The target is a DUF2004 domain-containing protein from Dactylosporangium.

Target sequence: MTSNVWETTIECAGRTVAVDLWFNDAPPDAAAQDRVARFTADADEFDRAARRAIREDPVLGEYLEHHVDDLGEEPSDEETFLRRLHLVRIGLYPGEPDRCACFDYTTGRDVTDCLVAVRFDARGAVTGLAMES

Starting antibody Fv, numbered sequentially along each chain: VH: QVQLVQSGAEVKKPGASVKLSCKASGYTLSSYETNWVRQAPGQGLEWIGRIWSGFGLTSYAQKFQGRATLTADESTSTAYMELSSLRSEDTAVYFCARFDLESKIIYASYWGQGTLVTVSS VL: DIQMTQSPSSLSASVGDRVTITCRASQSISNKLNWYQQKPGKAPKLLIYAASRLQSGVPSRFSGSGSGTDFTLTISSLQPEDFATYYCQQSRSMEITFGQGTKVEIK

In silico complex, binder last:
């Protein structure tokens, strides 16, 4: 199975955010385009939705207790962690309606430091959340 | 038959802006990325940026970030490139090109005929 | 960004000659290297993509080789219509870059 990636950047919440688009050799058709286009067009809206999902995640406190050293120079409570958390990458998967976008967050400088990933389906609903261990 | 037809030559003064058009036929513009490349007299090819209009996504060479703006109008199948704050060094032929993607390789399969932009006082 | 350096900048050759043009990338680009031909007053024309794959309609006297940082375009027997400028182009990074060009002139 051949996967292609197309890369660019957008501005979201006052920051430059990486975008990568994943598809097969066939050019994405109109349905595939429609599935994912709003996640970059309305990125600020989905950033807010993702942040809300992270804040409300029942394991956030426990995660921070176990991973404070991995977060860098200073200890973080939930409020400090959430304040420093910023979007660094949007992954777009137009061929996967149930997991067509992924928003990656970090308190660091770039994508390789991703701490939290939030996944969306084609309706714009959060369908998954992962915190790096 | 894929074809890219570009707008006519432009003469501009330093500090002005120019907006060039590239009309695509024989394919759906939104399904492919459109790239812009320029060539100063007697010089090589220089990439400006690209747009994938179906996703509303653009990418620019760092040299042109903030000066170049790529847009598209799907209803007229036309891509546009606007370059602001023109200088004499921007005198060049500007090409649009459809890039194809196959097995992780991106390459320019089709080119417009080019538009000469002359910037002189 | 990734800088592409072509060699030579120009060359003179006769019809029937074997011509070799090289392109060097400042860092590895795997096989993500394309070759274009451009005649005066015309748009570039794709010859080879993915380092070695011949574009449809391009004569078989054109061939490409290489991977990583060093790439070669070869014309096995130069024809009158082959006098042109040749450019390599990498597509490994988001910022696409071209070599500076190699002008092939009639001797």
């Amino acid at each position: 199975m051949t996967s292609n990636v197309w890369e660019t950047t957008i501005e979201c919440a006052g920051r430059t955010v990486a975008v990568d688009l994943w598809f097969n050799d066939a050019p994405p058709d109109a349905a595939a385009q429609d599935r994912v286009a709003r996640f970059t067009a309305d990125a600020d809206e989905f950033d807010r939705a993702a942040r809300r999902a992270i804040r409300e995640d029942p394991v956030l406190g426990e995660y921070l207790e176990h991973h404070v050293d991995d977060l860098g120079e200073e200890p973080s409570d939930e409020e400090t962690f959430l304040r420093r958390l910023h979007l660094v990458r949007i992954g777009l998967y137009p061929g996967e309606p149930d997991r067509c976008a992924c928003f990656d967050y970090t308190t660091g400088r770039d994508v390789t430091d991703c701490l939290v990933a939030v996944r969306f389906d084609a309706r714009g609903a959060v369908t998954g959340l992962a915190m790096e261990s | 038959q894929v074809q890219l037809v570009q707008s006519g030559a432009e003469v501009k003064k330093p500090g002005a802006s120019v907006k060039l058009s590239c009309k695509a036929s024989g394919y759906t513009l939104s399904s492919y990325e459109t790239n812009w490349v320029r060539q100063a007299p007697g010089q090589g090819l220089e990439w400006i940026g690209r747009i994938w209009s179906g996703f509303g996504l653009t990418s620019y060479a760092q040299k042109f970030q903030g000066r170049a703006t790529l847009t598209a109008d799907e209803s007229t199948s036309t891509a546009y490139m606007e370059l602001s704050s023109l200088r004499s060094e921007d005198t060049a032929v500007y090409f649009c090109a459809r890039f194809d993607l196959e097995s992780k390789i991106i390459y320019a399969s089709y080119w417009g005929q080019g538009t000469l932009v002359t910037v002189s006082s | 960004d990734i800088q592409m350096t072509q060699s030579p900048s120009s060359l003179s050759a006769s019809v029937g000659d074997r011509v070799t043009i090289t392109c060097r990338a400042s860092q590895s680009i795997s096989n993500k290297l394309n070759w274009y031909q451009q005649k005066p007053g015309k748009a570039p024309k794709l010859l080879i993509y993915a380092a070695s794959r011949l574009q449809s309609g391009v004569p078989s006297r054109f061939s490409g080789s290489g991977s990583g940082t060093d790439f070669t375009l070869t014309i096995s027997s130069l024809q009158p219509e082959d006098f042109a400028t040749y450019y390599c182009q990498q597509s490994r990074s988001m910022e696409i870059t071209f070599g500076q060009g190699t002008k092939v002139e009639i001797k």

All structures and binding effects described here come from computation, and none from measurement.

Step 1 pairs heavy-chain K104->F with light-chain M94->P, and the result is a poorer predicted binder than the starting design, which serves as the template. There, K104 in CDR-H3 hydrogen-bonds through its backbone to target N4, while M94 in CDR-L3 rests against target E7 and T8. The variant cannot be placed reliably, so its contacts are unknown. Proline has less reach than methionine and constrains the backbone, which may cost the light-chain contact, but either mutation could be responsible. Neither is kept.

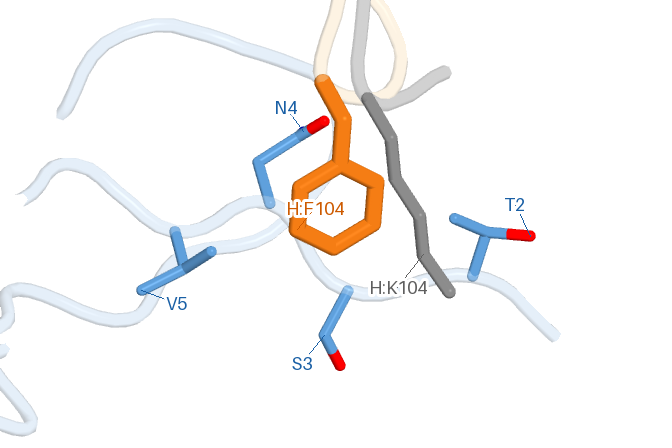
Heavy-chain K104->F, with the old side chain in gray, the new one in orange, and target T2, S3, N4 and V5 in blue. Only one of the repeated predictions is pictured each time, with dashes for its possible hydrogen bonds; some don't hold up in repeat predictions, and the text doesn't count them.

Step 2, heavy-chain R50->N with F55->N, comes out far behind the template in the prediction. Both positions lie in CDR-H2. R50 lies against target W6 and hydrogen-bonds to the backbone of target E7, and F55 covers a largely nonpolar patch formed by target L21, P28, Q33 and V36. No dependable arrangement emerges for the variant. Asparagine is plausibly too short for the first role and too polar for the second, though the effects cannot be separated. The template stands.

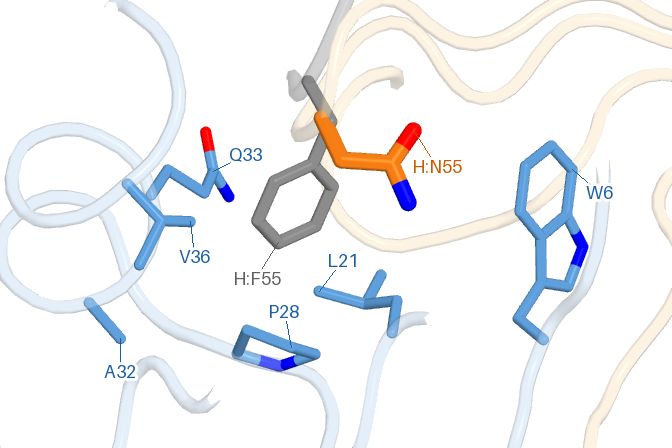
Heavy-chain F55->N, overlaid on the template's pose, with target W6, L21, P28, A32, Q33 and V36.

In step 3, heavy-chain S30->H and F55->V are together predicted to be very harmful, and both are dropped. S30 in CDR-H1 only grazes target Q33, whereas F55 is well engaged with the nonpolar patch. Where the new side chains sit is uncertain. Valine is hydrophobic but much smaller than phenylalanine, so the patch may need coverage as well as nonpolar character. The bulkier histidine could also contribute to the loss.

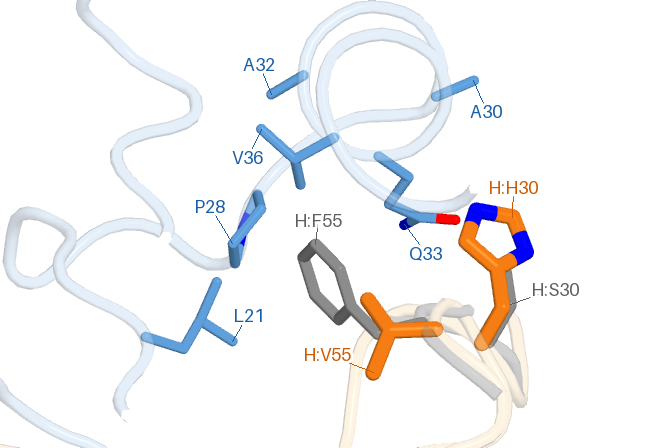
Heavy-chain F55->V and S30->H, overlaid on the template's pose, near target L21, P28, Q33 and V36.

Step 4 makes the single mutation heavy-chain S59->Y, which is predicted to be harmful. S59 in CDR-H2 makes only glancing contact with target T8, and the tyrosine variant has no trustworthy modelled interface. A light contact need not mean there is room to grow: a large ring may not fit beside this target strand. Serine stays in the template.

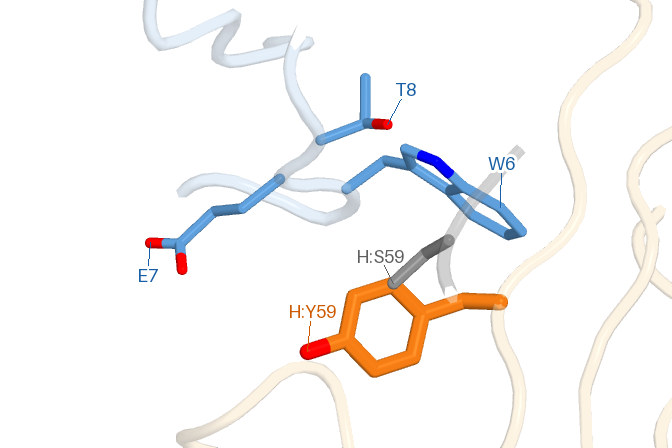
Heavy-chain S59->Y beside target W6, E7 and T8.

Heavy-chain L57->M, in step 5, gives a much poorer predicted binder and is set aside. L57 in CDR-H2 nestles among target W6, T8 and V19 on the strands and T40 on a helix. Methionine's contacts cannot be assigned. Since it is similarly hydrophobic, but unbranched and more flexible, the likely lesson is that this site depends on leucine's shape.

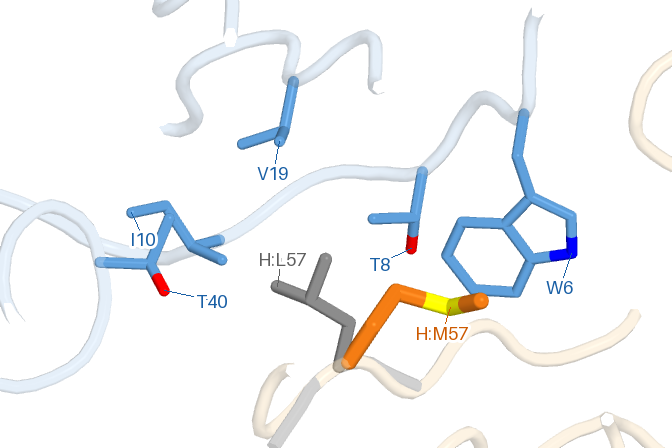
Heavy-chain L57->M, overlaid on the template's pose, among target W6, T8, I10, V19 and T40.

Step 6 tries heavy-chain R50->Y alone, and the prediction puts it far behind the template. It removes the arginine that flanks target W6 and bonds to the target E7 backbone, and the resulting complex is too uncertain to read. Tyrosine can stack with tryptophan in principle, but its rigid ring probably cannot follow the path of arginine's long, flexible, positively charged side chain. R50 is retained.

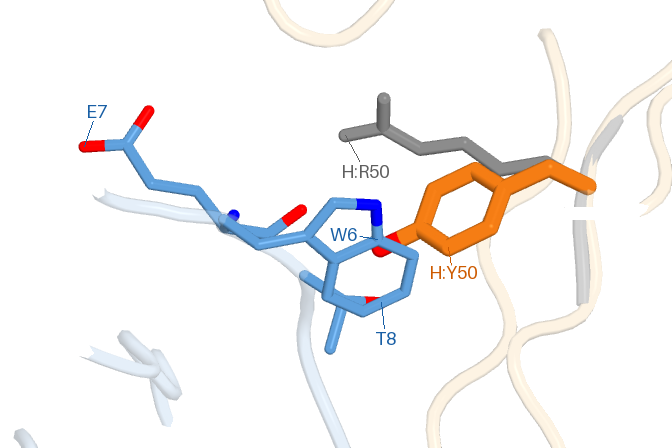
Heavy-chain R50->Y, overlaid on the template's pose, with target W6, E7 and T8.

The mutation in step 7 is heavy-chain G54->S, predicted to be strongly harmful. G54 in CDR-H2 merely brushes target Q33 and A37, and no reliable placement is found with serine, so contacts do not explain the size of the loss. Glycine may allow a backbone turn, or a close approach to the target helix, that a side chain disturbs. The template keeps it.

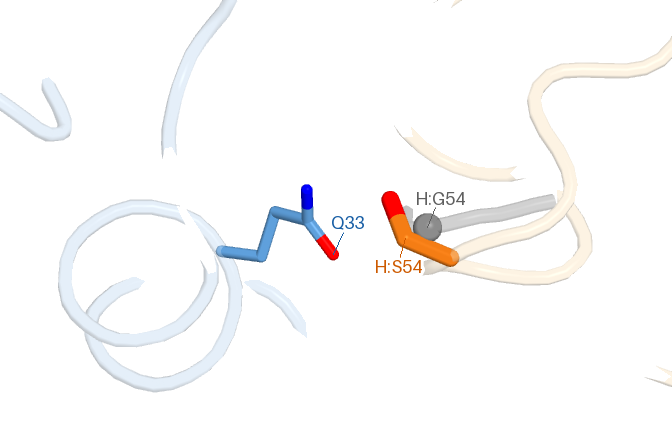
Heavy-chain G54->S, overlaid on the template's pose, next to target Q33.

Step 8 combines heavy-chain Y32->V, F55->T and L57->M, and yields a far poorer predicted binder. In the template, Y32 in CDR-H1 leans on target P27, while F55 and L57 cover the nonpolar surface. The variant's binding geometry is unresolved. L57->M already causes a large predicted loss by itself, so this step says little about shrinking the two aromatic residues. None of the mutations is carried forward.

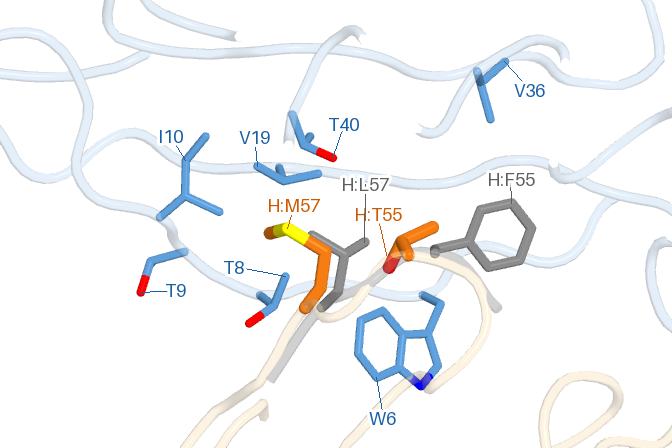
Heavy-chain F55->T and L57->M, overlaid on the template's pose, near target W6, T8, V19, V36 and T40.

Step 9 makes the single mutation heavy-chain S59->T, which is predicted to be helpful. Where serine just reaches target T8, threonine forms a hydrogen bond to it. Both carry a hydroxyl, and threonine's extra methyl group may orient it toward the strand without the bulk that tyrosine brings in step 4. This variant becomes the template.

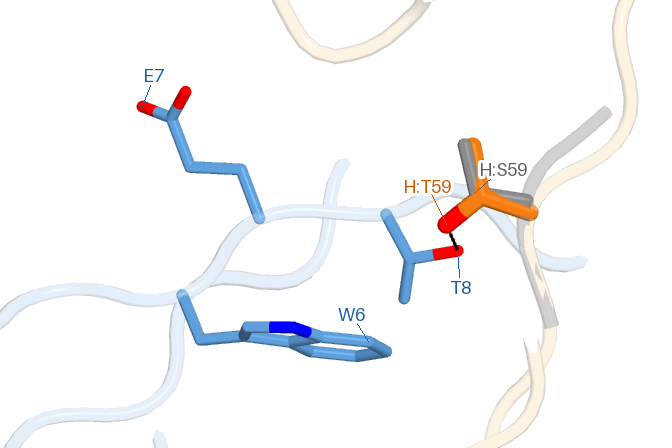
Heavy-chain S59->T beside target W6, E7 and T8.

With heavy-chain E33->D and W52->F, step 10 comes out ahead in the prediction. D33 in CDR-H1 preserves glutamate's hydrogen bond and close contact with target W6. F52 in CDR-H2 meets target W6, L21, F23 and P28, just as tryptophan does. The differences appear elsewhere: heavy-chain S31 gains a hydrogen bond to the backbone of target P28, and heavy-chain T59 gains one to the backbone of target E7. Heavy-chain E102 also comes close to target D25, a potentially unfavorable meeting of negative charges. Smaller side chains of the same chemical class may let the surfaces settle together, but neither mutation can be credited alone. Both enter the template.

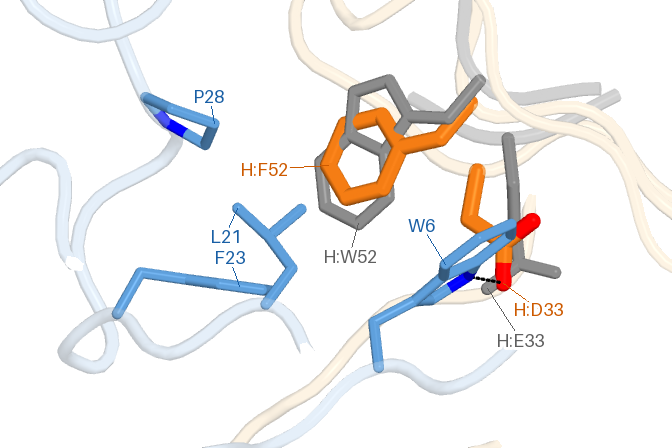
Heavy-chain W52->F and E33->D with target W6, L21, F23 and P28.

Step 11 introduces heavy-chain S31->T and G54->Q, and falls far behind this template in the prediction. S31 supplies the recently gained bond to the target P28 backbone, and G54 skims target Q33 and A37. The replacements cannot be located with confidence. Threonine keeps a hydroxyl, whereas glutamine adds a long side chain where even serine is poorly tolerated, making position 54 the likelier cause, though not a demonstrated one. Both mutations are discarded.

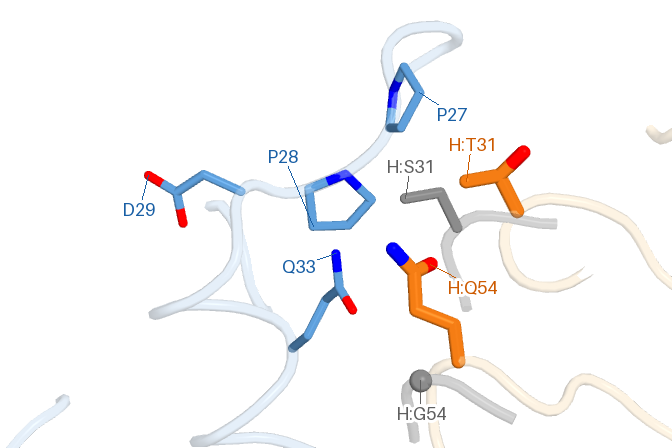
Heavy-chain S31->T and G54->Q near target P27, P28, D29 and Q33.

In step 12, heavy-chain R50->N, F55->L and S103->F make a much poorer predicted binder. In the current template, R50 still flanks target W6, though without its bond to target E7. F55 covers its usual patch, and the backbone of S103 in CDR-H3 hydrogen-bonds to target D25. The variant offers no credible interface for comparison. The loss agrees with earlier replacements of R50 and F55, but cannot be pinned on any one mutation. The template is unchanged.

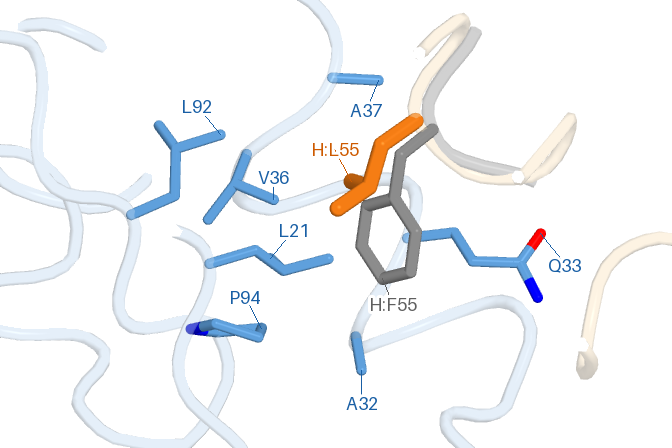
Heavy-chain F55->L, overlaid on the template's pose, near target L21, Q33, V36 and P94.

Heavy-chain G54->A and L57->G, in step 13, are predicted to be severely harmful and are not adopted. G54 lies at the edge of contact with target Q33 and A37, and L57 now sits against target W6, T8 and T40. Although the variant's contacts are undetermined, glycine has no side chain to fill leucine's place, and alanine may crowd or reshape the loop. Either could account for the result.

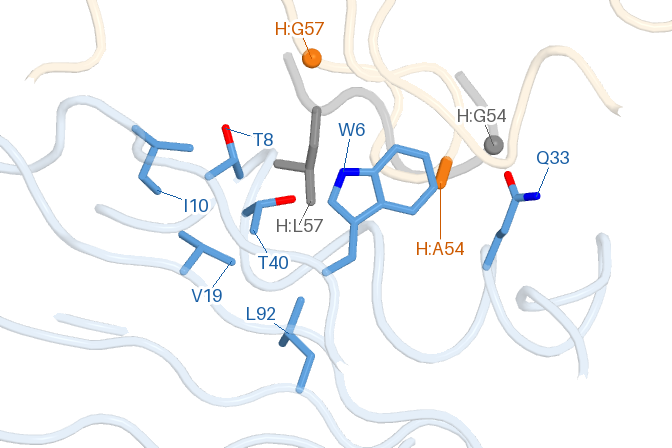
Heavy-chain L57->G and G54->A near target W6, T8, V19, Q33 and T40.

Step 14 combines heavy-chain T59->S and L101->F with light-chain S91->T, and the variant is a better predicted binder. F101 in CDR-H3 touches the same target residues as leucine does, N4, W6 and F23, and its broader ring may suit those aromatic neighbors better. Returning to S59 gives up the hydrogen bonds to target E7 and T8 for contact with target W6. Light-chain position 91, in CDR-L3, has no consistent target contact before or after. Elsewhere, heavy-chain L57 gains contact with target L21, and heavy-chain E102 no longer sits close to target D25. No mutation is isolated here, and all three are carried forward.

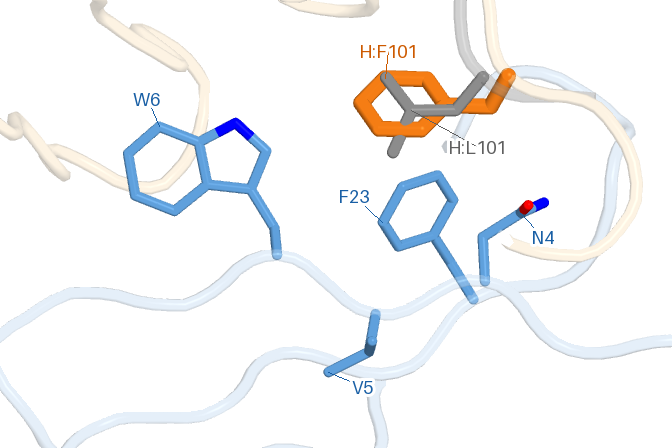
Heavy-chain L101->F with target N4, V5, W6 and F23.

The step 14 design is the best overall, a far better predicted binder than the start, with a confidently modelled interface. It carries heavy-chain E33->D, W52->F and L101->F and light-chain S91->T.

Final sequence: VH: QVQLVQSGAEVKKPGASVKLSCKASGYTLSSYDTNWVRQAPGQGLEWIGRIFSGFGLTSYAQKFQGRATLTADESTSTAYMELSSLRSEDTAVYFCARFDFESKIIYASYWGQGTLVTVSS VL: DIQMTQSPSSLSASVGDRVTITCRASQSISNKLNWYQQKPGKAPKLLIYAASRLQSGVPSRFSGSGSGTDFTLTISSLQPEDFATYYCQQTRSMEITFGQGTKVEIK

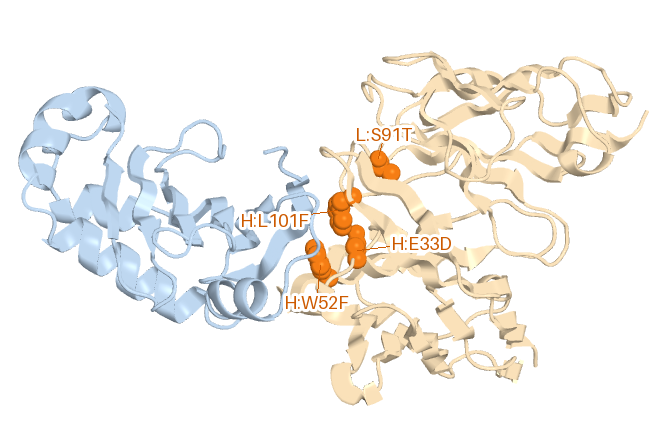
The whole final complex, with the target in pale blue, the binder in pale orange, and side chains that differ from the start as orange spheres.

The predictions favor a binder that surrounds target W6 and covers the neighboring nonpolar surface at target L21, F23, P28 and V36. On the heavy chain, that means an acidic hydrogen-bond partner at 33, arginine at 50, aromatic rings at 52, 55 and 101, and leucine at 57. The support for D33, F52, F55 and F101 comes only from combined mutations. Heavy-chain 59 suits a small hydroxyl-bearing residue, with threonine ahead in the only direct comparison. Around this core, heavy-chain Y32 and light-chain M94 add packing, heavy-chain S31 bonds to the target backbone, and the backbones of heavy-chain 30, 58, 103 and 104 supply further hydrogen bonds.

The predictions disfavor adding a side chain at heavy-chain 54, placing a large ring at 59, or replacing R50 or L57, even with methionine in the latter case. Every variant lacking F55 also falls far behind. The modelled gains come from conservative changes in size that leave these CDR-H2 residues, R50, G54, F55 and L57, in place.